# Nanobody variants against a DUF370 domain-containing protein

The target is a DUF370 domain-containing protein from a Clostridiaceae bacterium.

Target sequence: MDNTIFIRIGDSSVISLQRLIAIVDANSAPIRRMIQEARDRGTLIDTTYGKKTEAVLIMDSDHIILSSRDINQLNKTIDEAIKNKEEE

Starting nanobody, numbered sequentially along the chain: QVQLQESGGGLVQPGGSLRLSCAASGFTSSLILMYWVRQAPGEGREWVSVIFIRGGKTYYADSVKGRFTIARDNVKNTLYLLMDSLKSDDTAVYYCAAESYDYSSGKYSEHWGQGTQVTVSS

The predicted pose of the binder on its target:
């Protein structure tokens, strides 16, 4: 079942749920290293606008997204998007 | 709760190969990623490699790229580190680690094994 679902993660930021590998805590050692490498390569997308990073989204395109919305808020958005798609 | 148990460490000659294993048990469906770190005598911990459970995407520290391979058997919930072309500065205690997320509580948890010694010596 290959359904493309888009979720809004900021005012002008939308991602494909199919491309989302994981939502992770920013503080673990491998994630901190990956954030720095993504910053250096230009594949870091910072949607926090200076607010505290509450979650990190890992994309299958090697893009890393910093979110000021926490994982519970993001998961709620994901669940609503899945539910709305199934009701179409 | 997730429990991790490493095995496969030992003594090997330079240029040799070794396979580390890390068996995960308990509530393993909550795992998001698993990874290896190592700690050489008198040094801090150095992350080595990570695998994300969903999609199987892998990343490596520059010091081990091309020589080490991280892999996971999804059926057995066992993480492997295949180490080739070993050098003396690969000597360290290797730790398996994992991160889990509990949707009901909204909490991340970090899990660690006990460590396994790898010694590369002629």
């Amino acid at each position: 079942m290959d359904n493309t679902i888009f979720i809004r993660i900021g005012d002008s930021s939308v991602i494909s749920l199919q491309r989302l590998i994981a939502i992770v805590d920013a503080n673990s050692a491998p994630i901190r290293r990956m954030i720095q490498e993504a910053r250096d390569r230009g594949t870091l997308i910072d949607t926090t606008y200076g607010k505290k990073t509450e979650a990190v989204l890992i994309m299958d395109s090697d893009h890393i997204i910093l979110s000021s919305r926490d994982i519970n808020q993001l998961n709620k958005t994901i669940d609503e998007a899945i539910k709305n798609k199934e009701e179409e | 709760q997730v429990q991790l148990q490493e095995s496969g460490g030992g003594l090997v000659q330079p240029g040799g190969s070794l396979r580390l294993s890390c068996a995960a048990s308990g509530f393993t469906s909550s795992l998001i990623l698993m990874y290896w770190v190592r700690q050489a005598p008198g040094e801090g911990r150095e992350w080595v490699s990570v695998i994300f459970i969903r999609g199987g995407k892998t990343y490596y520290a520059d010091s081990v790229k091309g020589r080490f391979t991280i892999a996971r058997d999804n059926v057995k919930n066992t993480l492997y580190l295949l180490m080739d072309s070993l050098k003396s500065d690969d000597t360290a205690v290797y730790y398996c680690a994992a991160e889990s997320y509990d949707y009901s509580s909204g909490k991340y948890s970090e899990h660690w094994g006990q460590g396994t010694q790898v010694t590369v010596s002629s």

All structures and binding effects described here are computed predictions, not measurements.

## F52W

What happens when the binder's Phe52, in CDR2, becomes tryptophan?

The swap is predicted to impair binding, so the starting design remains the template, the best design so far. Phe52 nestles among target Ile21, Ala22, Ile31, Met34 and Ile58. The variant cannot be placed reliably, suggesting that this hydrophobic pocket suits the smaller ring.

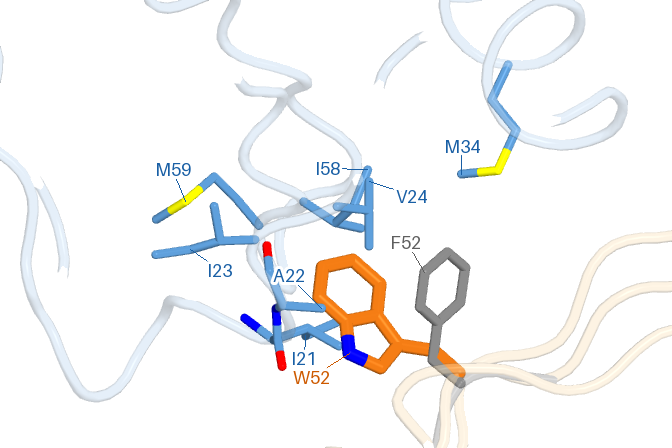
F52W on the earlier pose, with the old side chain gray, the new orange, and target residues including Ile21 and Met34 blue. These views use one predicted model apiece and draw its polar contacts as dashes; the text goes by what most predictions agree on, which may be fewer bonds.

## Y35M/R54I

How does the binder fare with methionine at CDR1 position 35 and isoleucine at CDR2 position 54?

Together they are predicted to impair binding, and the template stands. Binder Tyr35 rests against target Pro30, while binder Arg54 hydrogen-bonds to the target's Leu20 backbone, which an isoleucine side chain cannot do. The new pose is uncertain, and neither swap can be blamed alone.

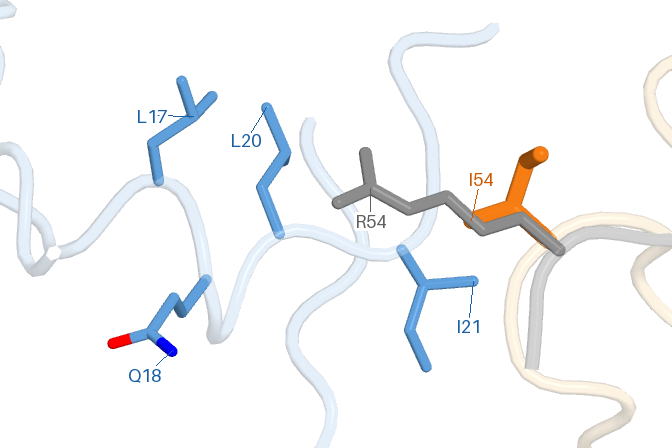
R54I overlaid on the earlier pose, beside target Leu20 and Ile21.

## V50W

Does a much larger side chain at CDR2 position 50 matter?

Predicted binding is about the same, so valine stays. Tryptophan trades valine's contact with target Pro30 for Arg33 and Met34, but binder Tyr59 loses its hydrogen bond to target Asp62. Gains and losses may cancel.

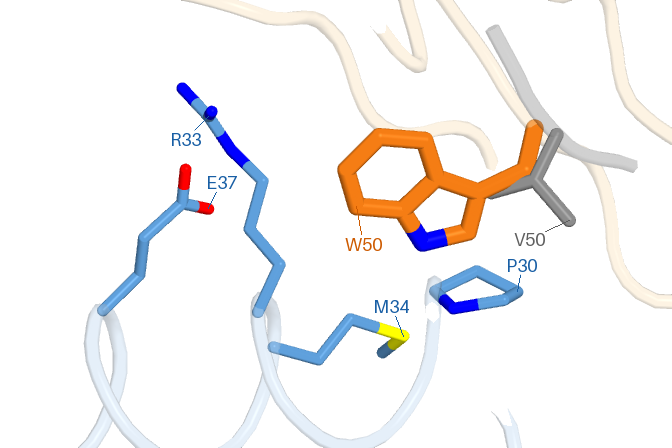
V50W with target Pro30, Arg33 and Met34.

## Y103S

What follows from trimming Tyr103 in CDR3 to serine?

This is predicted to improve binding, and the variant becomes the template. Tyrosine only grazes target Asn75, and serine only grazes Asp79, so the benefit may be indirect. Binder Tyr101 shifts from target Ile71 and Asn72 to Asn75, which also gains a hydrogen bond from binder Tyr108.

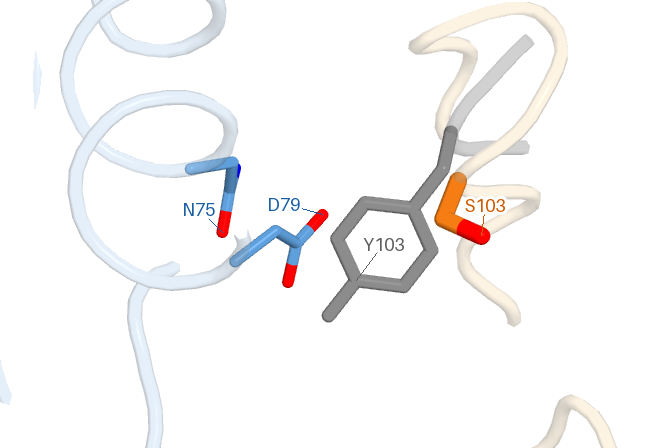
Y103S with target Asn75 and Asp79.

## R54Q

How does glutamine compare with arginine at CDR2 position 54?

It is predicted to impair binding severely, and arginine stays. In this template Arg54 merely brushes target Leu20 and Ile21, yet the variant has no dependable pose. Arginine's reach or charge may matter, though such light contacts do not explain the large effect.

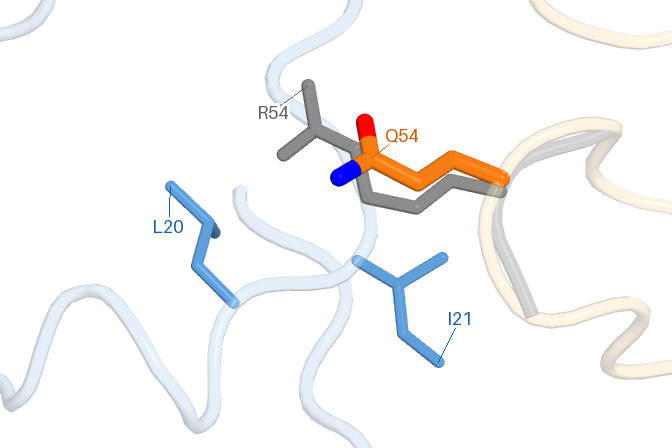
R54Q overlaid on the earlier pose, beside target Leu20 and Ile21.

## L31I/Y101V

What do isoleucine at CDR1 position 31 and valine at CDR3 position 101 do?

The pair is predicted to impair binding greatly and is dropped. Binder Leu31 has no stable target contact, whereas Tyr101 lies against target Asn75. Valine may be too short to replace the ring, but the pose is unresolved and neither swap is tested alone.

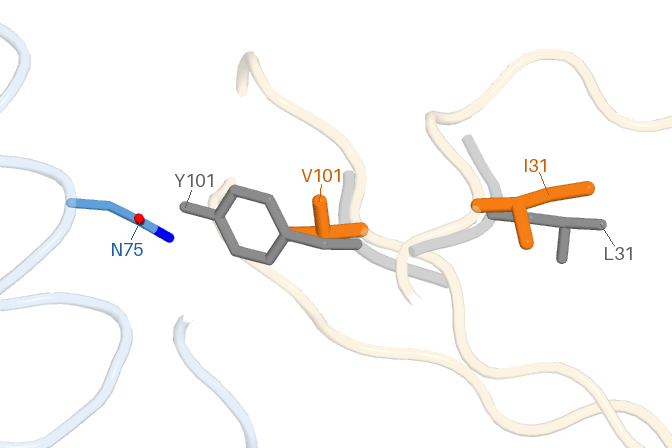
L31I/Y101V with target Asn75.

## S30R

What if Ser30 in CDR1 becomes arginine?

Arginine is predicted to improve binding and joins the template. Serine makes no lasting target contact, while the long, positive side chain forms a salt bridge with target Asp79. That plausibly outweighs the lost packing between binder Lys57 and target Ile21.

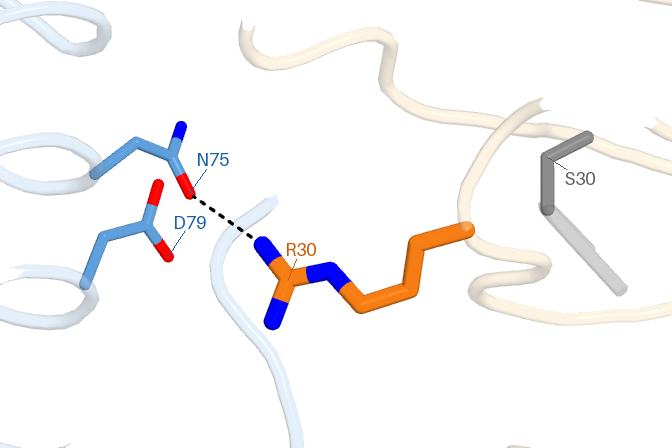
S30R with target Asn75 and Asp79.

## E99D/S100T

How do two conservative swaps in CDR3 play out?

They are predicted to improve binding, and both carry forward. The shortened acid at 99 skims target Ser28 instead of Val24, while position 100 still has no steady partner. Binder Leu33 gains packing with target Val24 and binder Tyr101 bonds to the target's Asn72 backbone, although binder Tyr108 loses hydrogen bonds. The loops may settle better overall.

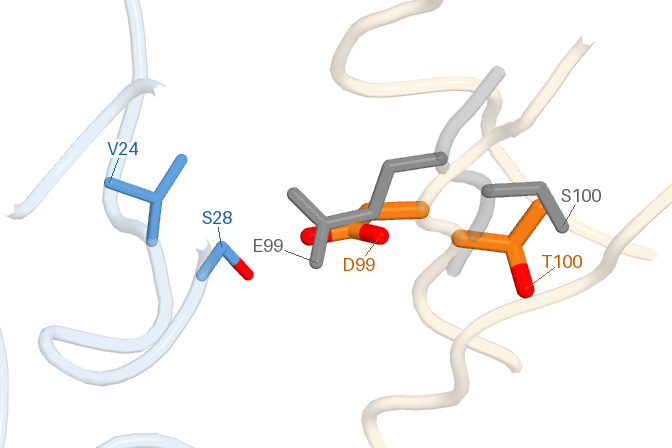
E99D/S100T with target Val24 and Ser28.

## K107T

What is the effect of replacing CDR3's Lys107 with threonine?

Binding is predicted to stay essentially level, so the template keeps lysine. Both side chains make only glancing contact with target Asn72, suggesting that charge here contributes little.

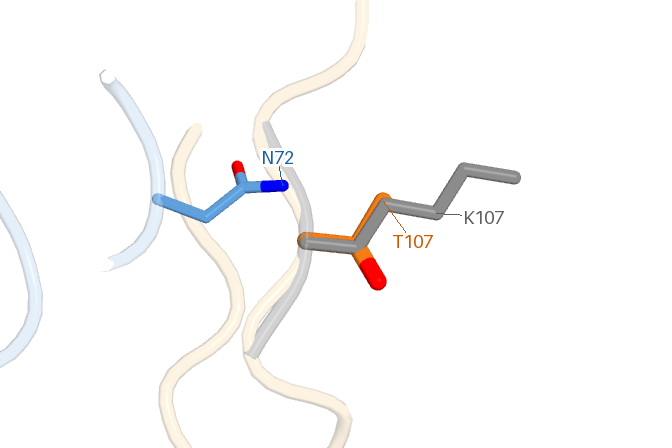
K107T with target Asn72.

## Y35D/S103T

What comes of aspartate at CDR1 position 35 with threonine at CDR3 position 103?

The combination is predicted to improve binding and becomes the template. Asp35 only skims target Ala29 and Pro30, giving up tyrosine's packing, and Thr103 loses serine's faint contact with target Asp79. Binder Arg30 also loses its salt bridge. The gain may arise elsewhere: binder Phe52 now reaches target Val24, and binder Tyr101 engages target Ile71 and Asn72.

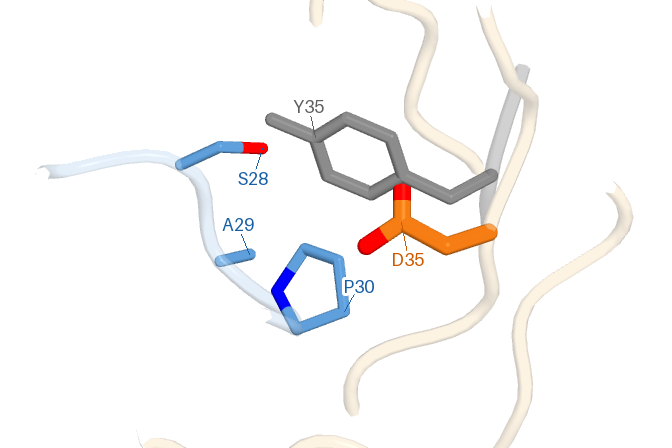
Y35D with target Ser28, Ala29 and Pro30.

## R54V/Y101M

How does the binder respond to valine at CDR2 position 54 and methionine at CDR3 position 101?

These swaps are predicted to impair binding sharply, and neither is kept. Binder Arg54 hydrogen-bonds to the target's Leu20 backbone, while binder Tyr101 bonds to target Asn72 and lies against Ile71 and Asn75. No reliable pose emerges, perhaps because nonpolar side chains cannot replace those bonds.

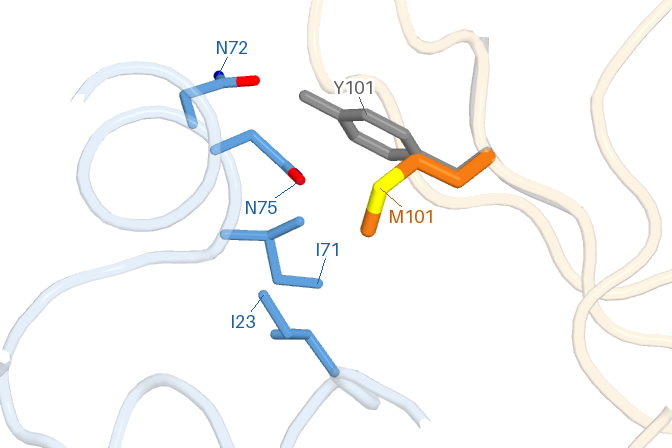
Y101M overlaid on the earlier pose, beside target Ile71, Asn72 and Asn75.

## E110Q

What does neutralizing Glu110 in CDR3 do?

It leaves predicted binding about unchanged, and glutamate stays. The hydrogen bond to the target's Ala29 backbone gives way to light contact with Ser28 and Ala29, so that bond appears dispensable.

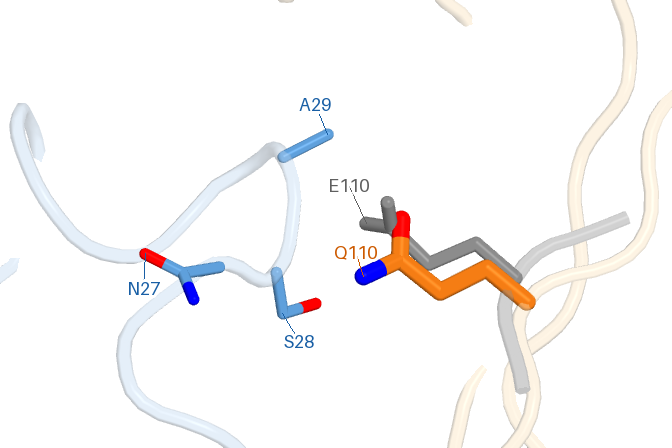
E110Q with target Asn27, Ser28 and Ala29.

## R30H/D35E

What happens with histidine at 30 and glutamate at 35, both in CDR1?

This variant is predicted to impair binding markedly and is set aside. Histidine loses arginine's slight contact with target Asn75, the longer acid presses against target Pro30, and binder Tyr101 loses its bond to target Asn72. Extra length at 35 may disturb the fit, but the two effects cannot be separated.

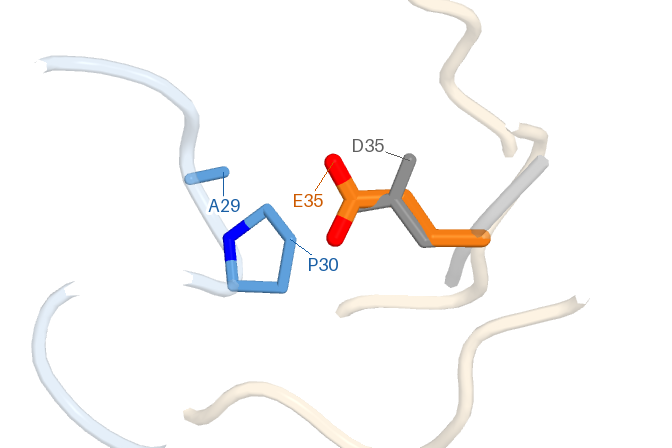
D35E with target Ala29 and Pro30.

## Y108H/E110Y

How does CDR3 fare with histidine at 108 and tyrosine at 110?

Jointly they are predicted to impair binding heavily, so the template holds. Binder Tyr108 spans target Val24, Asp25 and Ile71, and binder Glu110 bonds to the target's Ala29 backbone. The variant's placement is uncertain. Histidine may cover the largely hydrophobic patch poorly, or tyrosine may be too bulky at 110.

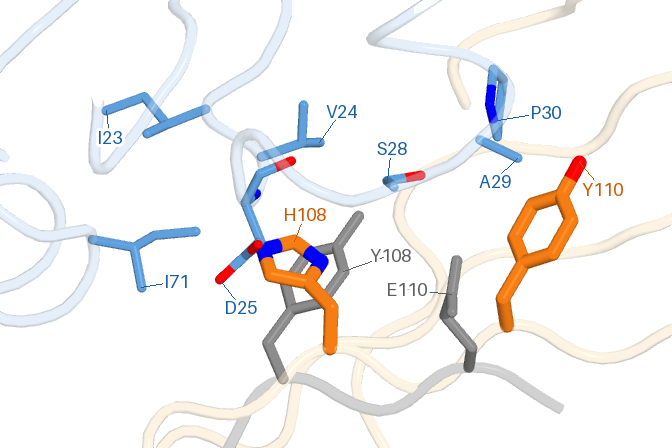
Y108H/E110Y with target Val24, Asp25, Ala29 and Ile71.

## D99E

What if CDR3 position 99 alone returns to glutamate?

The reversal is predicted to impair binding strongly, so aspartate stays. In the template, Asp99 hydrogen-bonds to target Ser28, whereas the variant has no trustworthy pose. With charge unchanged, length is the likely cause.

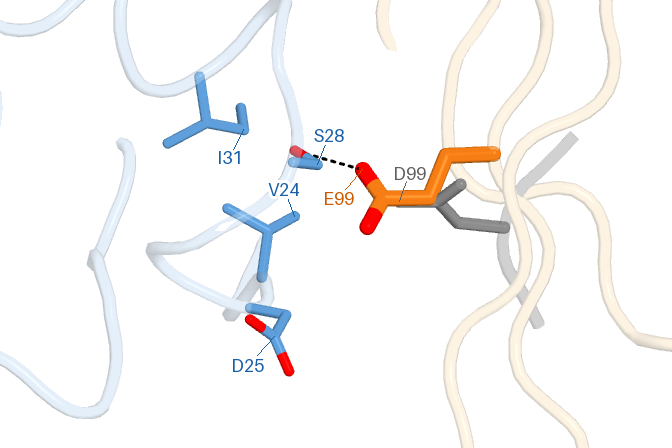
D99E with target Val24, Asp25 and Ser28.

## D35Y

What if CDR1 position 35 returns to tyrosine?

Tyrosine is predicted to impair binding greatly and is not kept. Its ring packs against target Ala29 and Pro30, which aspartate only grazes, and binder Glu110 loses its bond to Ala29. E110Q loses that bond at little cost, so bulk or lost charge at 35 is the likelier explanation.

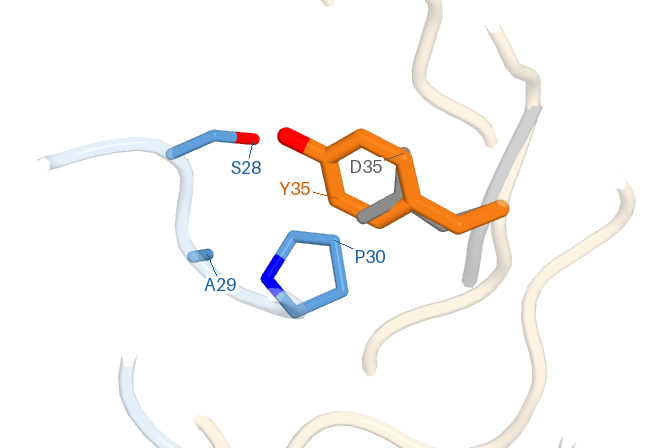
D35Y with target Ser28, Ala29 and Pro30.

## I32F

How does phenylalanine compare with isoleucine at CDR1 position 32?

It is predicted to impair binding severely, and isoleucine stays. Ile32 lightly touches target Ala22 and Ile23. The variant cannot be positioned with confidence, possibly because a rigid ring has no room beside this strand.

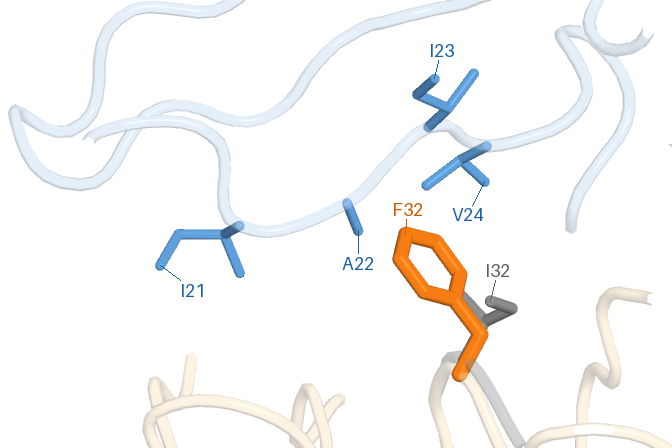
I32F overlaid on the earlier pose, beside target Ala22 and Ile23.

## S30R/Y35D/E99D/S100T/Y103T

The best design overall carries these swaps, which together are predicted to improve binding greatly over the start.

Final sequence: QVQLQESGGGLVQPGGSLRLSCAASGFTSRLILMDWVRQAPGEGREWVSVIFIRGGKTYYADSVKGRFTIARDNVKNTLYLLMDSLKSDDTAVYYCAADTYDTSSGKYSEHWGQGTQVTVSS

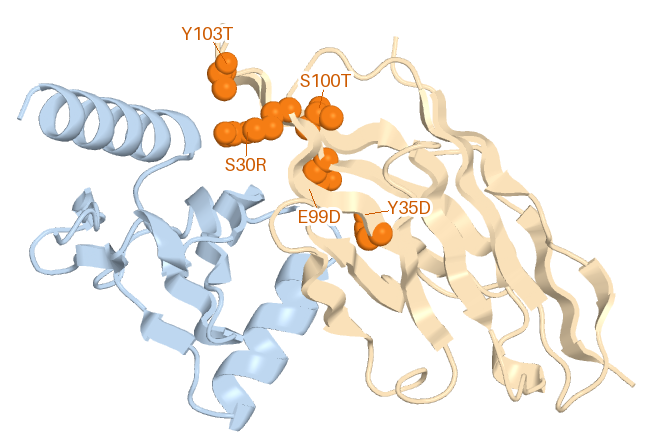
The final complex, with the target pale blue, the binder pale orange and the changed side chains as orange spheres.

The predictions favor an aromatic core: binder Phe52 in the hydrophobic pocket around target Ile21, Met34 and Ile58, binder Tyr108 across target Val24 and Ile71, and binder Tyr101 against target Ile71 and Asn75, with a hydrogen bond to Asn72. Binder Trp47 and Val50 cover target Pro30.

Around that core, they favor polar side chains of suitable length. A long arginine at binder position 54 reaches the target's Leu20 backbone, binder Lys57 and Tyr59 pair with target Asp62, and short aspartates at binder positions 35 and 99 sit beside target Ser28 to Pro30.

They argue against larger rings at binder positions 32 and 52, longer side chains at 35 and 99, and replacing Arg54. Losing Tyr101 or Tyr108 also looks costly, though that evidence comes only from paired swaps. Added packing alone does not ensure better predicted binding to this target.